Side-chain substitutions in a minibinder against a Bdellovibrionales acyltransferase

The surface covered by this binder combined a hydrophobic patch, formed by helices and strands, with loops offering charged side chains and exposed backbone. It belonged to a lysophospholipid acyltransferase family protein from Bdellovibrionales, and the binder was a three-helix protein of 63 residues. All structures and changes in binding described here were computed, not measured.

Target sequence: MLNTLAPYLLFAIYRLLYWTWRIRIVECNEVKRRLASGEGFVLAHWHGDELGVLHLLKRYHVATIISSSKDGDIMNKACQLLGAETARGSSTRGGTSALKGLLRLVKEGRRPSLAVDGPKGPIHKVKPGVLQVSRLSGLPIFPISFYSSSSFIFKKSWNQAQLPLPFSRLTVYVGEGMEPVNKSDDGHSEELCRELENRLNKTRNKAKQIAQGDKIE

Starting binder sequence: MTMIEKLYEFLMNLEGLTDHQKKQLKNVYDDLVEESSEDESGIEKLWKAIALFIGYVFMNRIQ

Modelled complex:
């Protein structure tokens, strides 16, 4: 009963929040070019930043992986209502099946998006799953983050999730990307994971710099 | 019981939560309680209930 109505409630609540936000989206030139041409790319974000970028699922034609649990059913439907396609999986047995489902959606024209330090953290430590998606799809990886003028931060959560308050100013930044992971790599490179961590940190800092330099008069 | 306490107890008693998910839900609740004050308006109370619900849903997302 609750699981049937909850995704529509979540969708409605998120859409209302979205209506109150003053959003600016800034994208590196290669992302702009790929959006204009219809070319694919992989989006990478920190798990704690999800709420501030979730409104972009339709803009980027996103496909993502959602838990196959009952509570994942709520998030799955809500993401679909927000414009994403989804593949279902778990951290144990559904990972390979979920990856196959995601790659099929990419072949159909969707752009994969991953919370790269999830599902259990540690915070801001990139897991190699995103590298495997890039390697198998042949797509470059672009970091995405945001800065909000006002947020509630779930400080006790491992991901320190940030919930932008109603009427806040959001600056979204999609930063310079990494070249597609070479097919000859095994998809588990610690060096490439650290490079993506650096790019995500730079992207978060740049979003803040853009927001703070954007006192427009 | 306050609105946020009632919602928290309801969510904690849902079937299918793992111990990890329950711990994360408690962390979300504790954060929201720490922000609470005695003179919160009805709108502030509603916001806290909304934030708990959002936090619950996002704590249960895998990957």
């Amino acid at each position: 009963m609750l699981n049937t109505l909850a995704p529509y409630l979540l969708f409605a609540i998120y859409r209302l929040l979205y209506w109150t936000w003053r959003i600016r989206i800034v994208e590196c030139n290669e992302v702009k070019r790929r959006l204009a041409s219809g070319e694919g790319f992989v989006l990478a974000h920190w798990h704690g930043d999800e709420l501030g970028v979730l409104h972009l699922l339709k803009r980027y034609h996103v496909a993502t992986i959602i838990s196959s649990s009952k509570d994942g059913d709520i998030m799955n439907k809500a993401c679909q209502l927000l414009g994403a396609e989804t593949a279902r999986g778990s951290s144990t047995r559904g990972g390979t099946s979920a990856l196959k489902g995601l790659l099929r959606l990419v072949k159909e024209g969707r752009r994969p998006s991953l919370a790269v330090d999830g599902p259990k953290g540690p915070i801001h430590k990139v897991k190699p799953g995103v590298l495997q998606v890039s390697r198998l799809s042949g797509l470059p990886i672009f970091p995405i983050s945001f800065y909000s003028s006002s947020s509630f931060i779930f400080k006790k959560s491992w991901n320190q999730a940030q919930l932008p308050l109603p009427f806040s100013r959001l600056t979204v930044y999609v930063g310079e990307g990494m070249e597609p992971v070479n097919k000859s790599d095994d998809g588990h490179s610690e060096e490439l994971c650290r490079e993506l961590e650096n790019r995500l940190n730079k992207t978060r800092n740049k979003a803040k710099q853009i927001a703070q330099g954007d006192k427009i008069e | 019981m306050t609105m946020i306490e009632k919602l928290y107890e309801f969510l904690m008693n849902l079937e299918g939560l793992t111990d990890h998910q329950k711990k994360q839900l408690k962390n979300v609740y504790d954060d929201l309680v720490e922000e609470s004050s005695e003179d919160e308006s009805g709108i502030e109370k509603l916001w806290k209930a909304i934030a708990l619900f959002i936090g619950y849903v996002f704590m249960n997302r895998i990957q």

Each design was compared with the parent sequence, meaning the best binder up to that point.

The first design, p.Val57Trp + p.Phe58Val, was expected to bind about as tightly as the starting sequence, which remained the parent. In the binder's third helix, Trp57 kept contact with target Ile74 but lost Leu10 and Met75, while Val58 kept target Glu50 and Leu51 but lost Leu54 and Met75. The thinner packing did not explain the unchanged outcome.

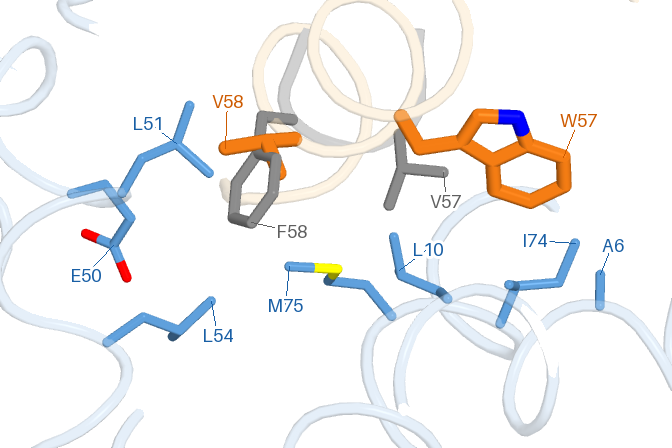
The substitutions p.Val57Trp + p.Phe58Val, with old side chains gray, new ones orange, and target residues including Leu10, Leu51 and Ile74 blue. Only one of the repeated predictions is pictured each time, with dashes for its possible hydrogen bonds; the discussion ignores those that don't recur across predictions.

At the binder's tail, p.Ile62Asn + p.Gln63Leu kept predicted binding roughly steady and was not retained. Ile62 had rested against target Ile66, Ser67, Gly89 and Ser90, whereas Asn62 made a backbone-to-backbone hydrogen bond with Ser67, possibly offsetting the lost packing. Position 63 only grazed the target with either side chain.

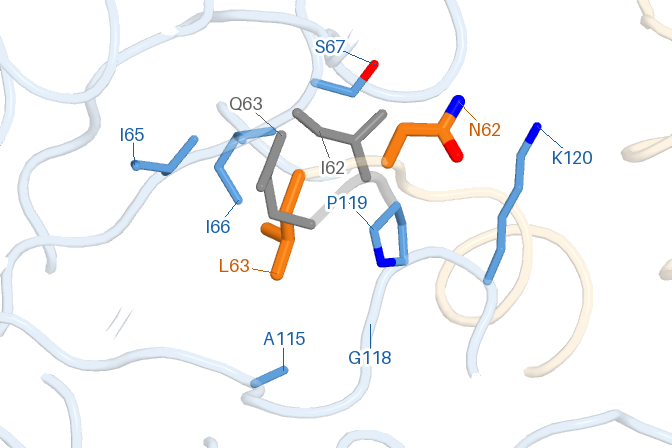
The tail with p.Ile62Asn + p.Gln63Leu, beside target Ile65, Ile66, Ser67 and Pro119.

Calculations indicated that p.Val28Tyr + p.Asp31Tyr, in the second helix, disfavored complex formation, so the parent sequence stood. Val28 had touched target Phe154, and Asp31 had lain against target Phe152 and Phe154 while hydrogen bonding to the backbone of Lys155 and Lys156. Neither tyrosine could be placed reliably, leaving crowding as only a possible cause.

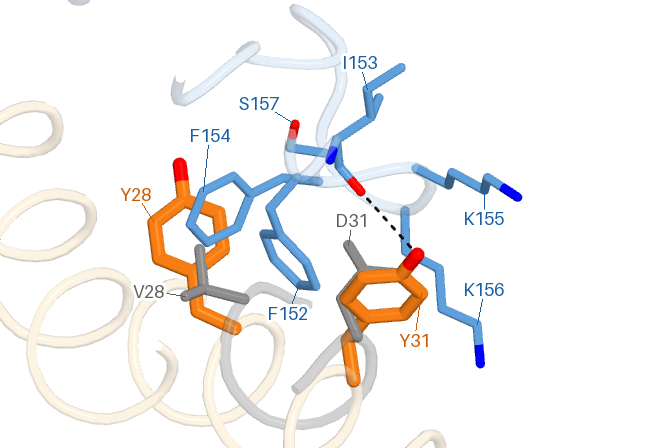
The substitutions p.Val28Tyr + p.Asp31Tyr with target Phe152 through Ser157.

On its own, p.Asp31Trp was flagged for lower predicted affinity and set aside. The tryptophan's placement was uncertain, but this design isolated binder position 31. A bulky ring there probably could not replace a small polar group that accepted hydrogen bonds from the target backbone.

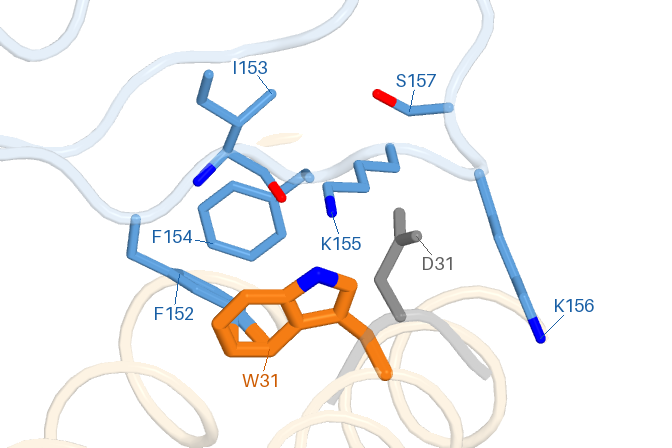
The substitution p.Asp31Trp near target Phe154, Lys155 and Lys156.

The pair p.Asp31Gln + p.Arg61Phe made the modelled protein a better binder and gave the new parent sequence. Gln31 hydrogen bonded to the backbone of target Ile153 and Lys155, a role suited to a longer side chain that both donates and accepts. In the tail, Arg61 had formed a salt bridge with target Glu50 and a hydrogen bond with Thr64. Phe61 instead lay against target Asp71, Gly72 and Met75, with its backbone bonded to that of Ser67. Either substitution could have supplied the gain.

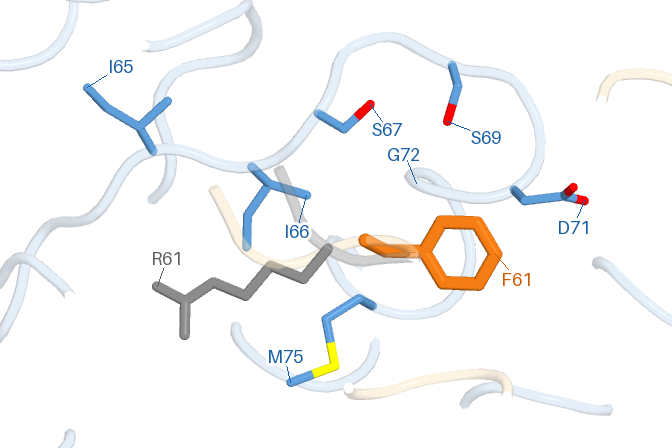
The substitution p.Arg61Phe among target Ser67, Asp71, Gly72 and Met75.

The p.His20Gln + p.Gln63Val variant was expected to bind much like its parent, which stayed in place. In the second helix, Gln20 lost the histidine's contact with target Lys120, and Val63 only brushed target Ser67 and Pro119, where glutamine had packed. Those contacts apparently contributed little.

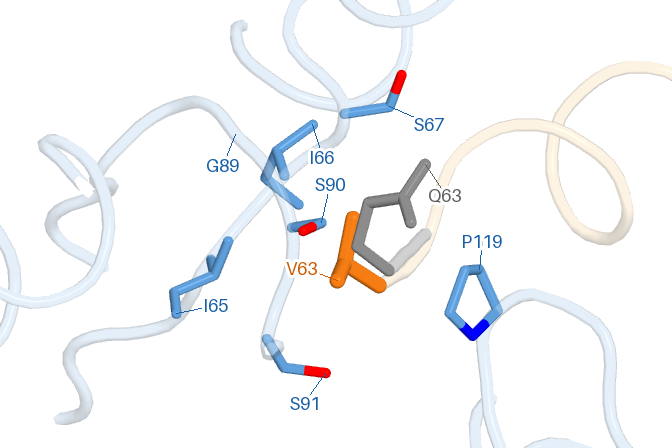
The substitution p.Gln63Val beside target Ser67 and Pro119.

In the third helix, p.Gly55Tyr raised predicted binding greatly and was carried forward. Glycine had scarcely reached target Phe154, whereas tyrosine packed against both Phe154 and Ser157, which binder Met59 ceased to touch. The ring probably filled vacant space at the interface, and replacing a flexible glycine may also have steadied the helix.

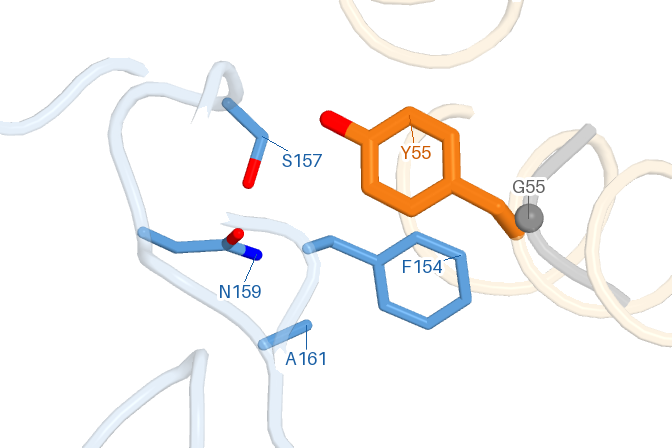
The substitution p.Gly55Tyr with target Phe154, Ser157, Asn159 and Ala161.

One helical turn away, p.Ala51Leu was calculated to be about neutral toward complex formation and was not kept. Alanine had touched target Phe154, and leucine reached Phe152 as well, but binder Ile54 lost contact with target Leu163. The added bulk seemed to exchange one hydrophobic contact for another.

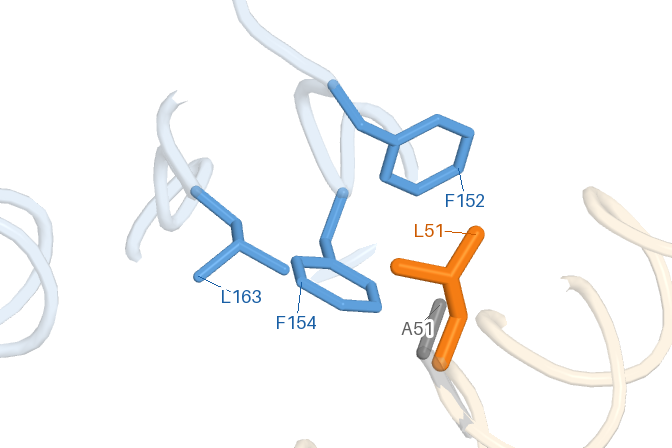
The substitution p.Ala51Leu beside target Phe152, Phe154 and Leu163.

For p.Met59Asn + p.Phe61Ala, predicted affinity was essentially flat, leaving the parent sequence unchanged. Met59 had made only glancing contact with target His47, while Asn59 hydrogen bonded to target Trp158 and Asn159. Ala61 retained the backbone bond to target Ser67 and contact with Met75, but lost Asp71 and Gly72. Either the ring was dispensable or the new polar contacts compensated.

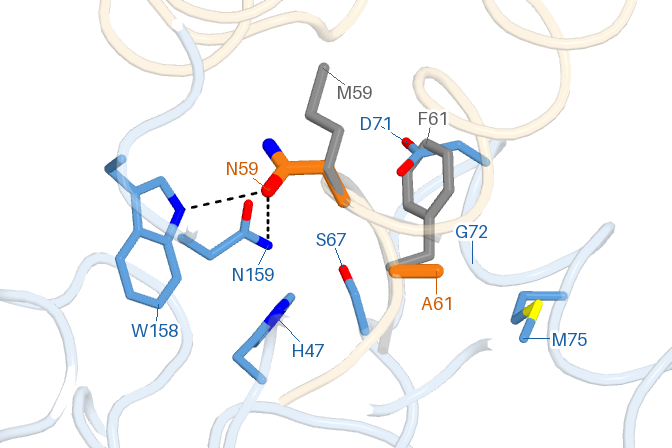
The substitutions p.Met59Asn + p.Phe61Ala with target Ser67, Met75, Trp158 and Asn159.

The combination p.Leu14Tyr + p.Gln31Asp made the design bind far worse in the prediction, and it was dropped. Tyr14, in the loop after the first helix, kept leucine's contact with target Leu2, reached Asp71 and hydrogen bonded to Asn3. Asp31 lost glutamine's bond to the backbone of target Ile153, and binder Phe53 left target Ile13. These losses may have outweighed the additions, although the tyrosine could also have been harmful.

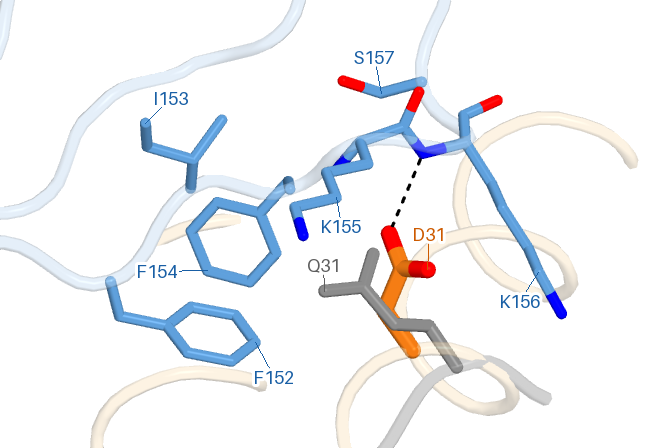
The substitution p.Gln31Asp near target Ile153, Lys155 and Lys156.

With p.Phe58Val + p.Gln63Glu, the binder was expected to hold the target about as tightly as before, and neither was adopted. Val58 exchanged target Leu54 for Glu50 while keeping Leu10, Leu51 and Met75, so a smaller hydrophobic residue appeared adequate. Glu63 kept the backbone bond to target Ile65 and added contacts with Ile66, Ser67 and Pro119, without evident net benefit.

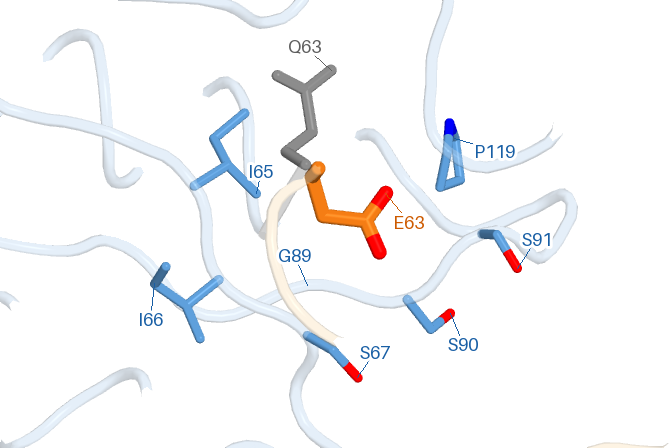
The substitution p.Gln63Glu beside target Ile65, Ile66, Ser67 and Pro119.

Next, p.Leu14Arg + p.Val57Tyr raised computed binding, and both entered the parent sequence. Arg14 gave up target Leu2 for a salt bridge with Asp71. Tyr57 hydrogen bonded to the same aspartate and preserved valine's contacts with target Leu10 and Ile74, though not Met75. A positive charge and a hydroxyl both suit a carboxylate, but this design could not separate their contributions.

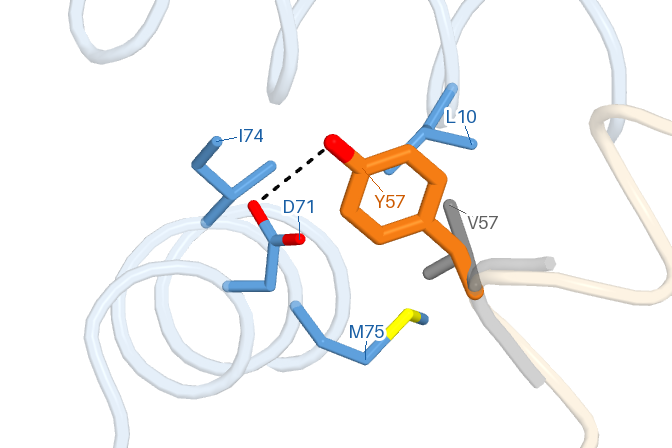
The substitution p.Val57Tyr among target Leu10, Asp71, Ile74 and Met75.

According to the calculations, p.Arg14Gln + p.Gln31Phe disfavored the complex, and the pair was discarded. Gln14 still touched target Asp71 but lacked the charge for a salt bridge. Phe31 packed against target Phe152 and Phe154 yet could not reproduce glutamine's hydrogen bonds, and binder Asn27 and Glu34 lost their polar links to target Lys156. Aromatic packing seemingly could not repay these combined losses.

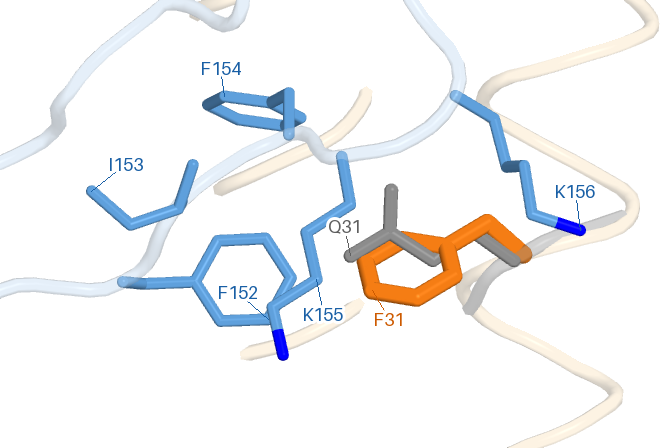
The substitution p.Gln31Phe with target Phe152 through Lys156.

The substitutions p.Arg14Lys + p.Ala51Phe made little difference to modelled binding and were not carried forward. Lys14 preserved the salt bridge with target Asp71, suggesting that either positive residue served. Phe51 added target Phe152 and Leu163 to alanine's contact with Phe154, but binder Trp47 and Ile54 both lost target Leu163. Enlarging position 51 again appeared to redistribute packing.

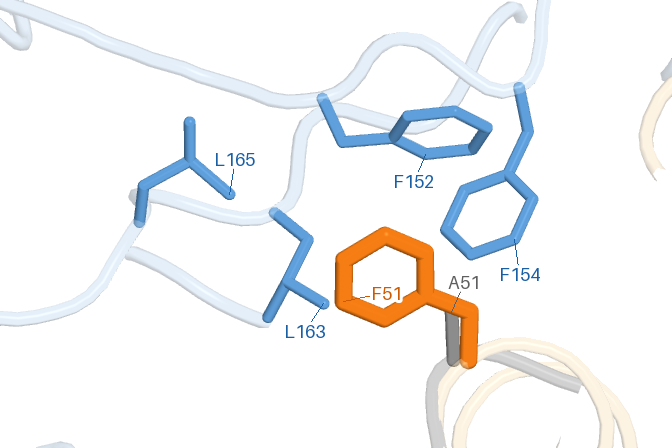
The substitution p.Ala51Phe beside target Phe152, Phe154, Leu163 and Leu165.

For p.Gln31Asp + p.Trp47Phe, predicted affinity went down, so the parent sequence was kept. Asp31 again lacked the bond to the backbone of target Ile153, plausibly because a carboxylate has no hydrogen to donate. In the third helix, Phe47 retained target Leu163 and Leu165 and gained Phe152, but lost tryptophan's reach to Leu17 and Pro166. Either change could have been responsible.

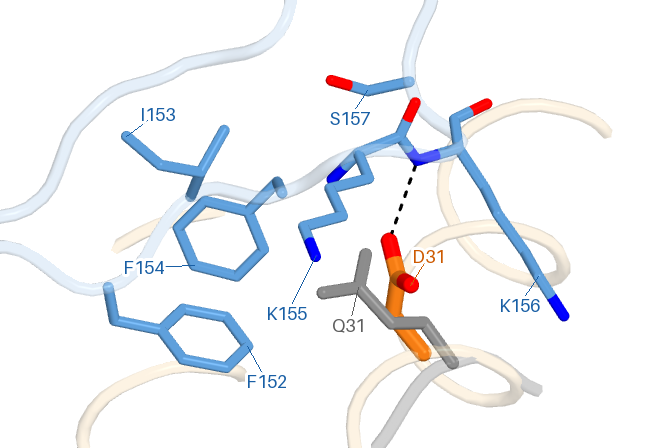
The substitution p.Gln31Asp with target Phe152 through Ser157.

The p.Tyr57Phe variant was expected to bind about as tightly as the parent sequence, so tyrosine stayed. Phe57 still lay against target Leu10, Asp71 and Ile74, without the hydrogen bond to Asp71. That bond was therefore unlikely to explain the earlier gain, which more plausibly came from the ring, binder Arg14 or both.

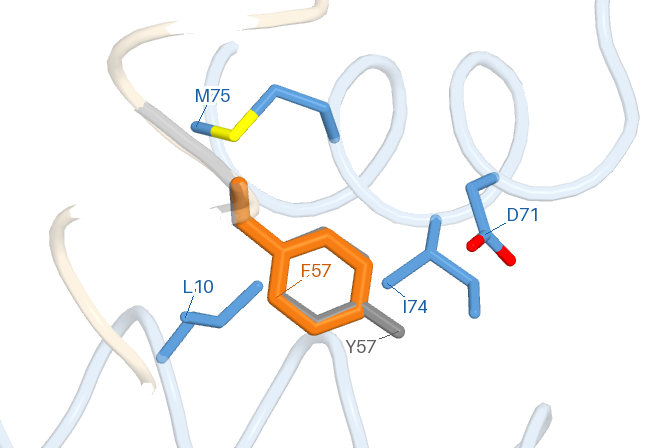
The substitution p.Tyr57Phe among target Leu10, Asp71, Ile74 and Met75.

The best design overall carried p.Leu14Arg + p.Asp31Gln + p.Gly55Tyr + p.Val57Tyr + p.Arg61Phe. It was predicted to bind far better than the starting binder, and its interface was modelled with confidence.

Final binder sequence: MTMIEKLYEFLMNREGLTDHQKKQLKNVYDQLVEESSEDESGIEKLWKAIALFIYYYFMNFIQ

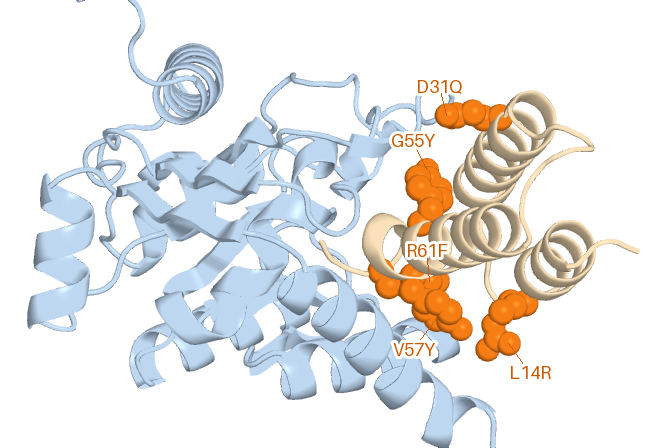
The whole final complex, with the target pale blue, the binder pale orange and side chains that differ from the start as orange spheres.

For this target, the predictions most clearly favored tyrosine over glycine at binder position 55, against target Phe154 and Ser157. On the evidence of paired substitutions, they also favored glutamine at 31 to bond with the target backbone, a positive residue at 14 facing target Asp71, and tyrosine or phenylalanine at 57. Binder Trp47, Phe53 and Ile54 covered the hydrophobic patch, although none was varied alone. Phenylalanine at 61 accompanied a gain, but its ring was not shown to be necessary.

The predictions argued against aromatic residues or aspartate at binder position 31 and, less directly, against removing the charge at 14 or shrinking Trp47. Extra bulk at 51 and the changes tried at 20, 58, 59, 62 and 63 offered no clear computed advantage, even where they added contacts.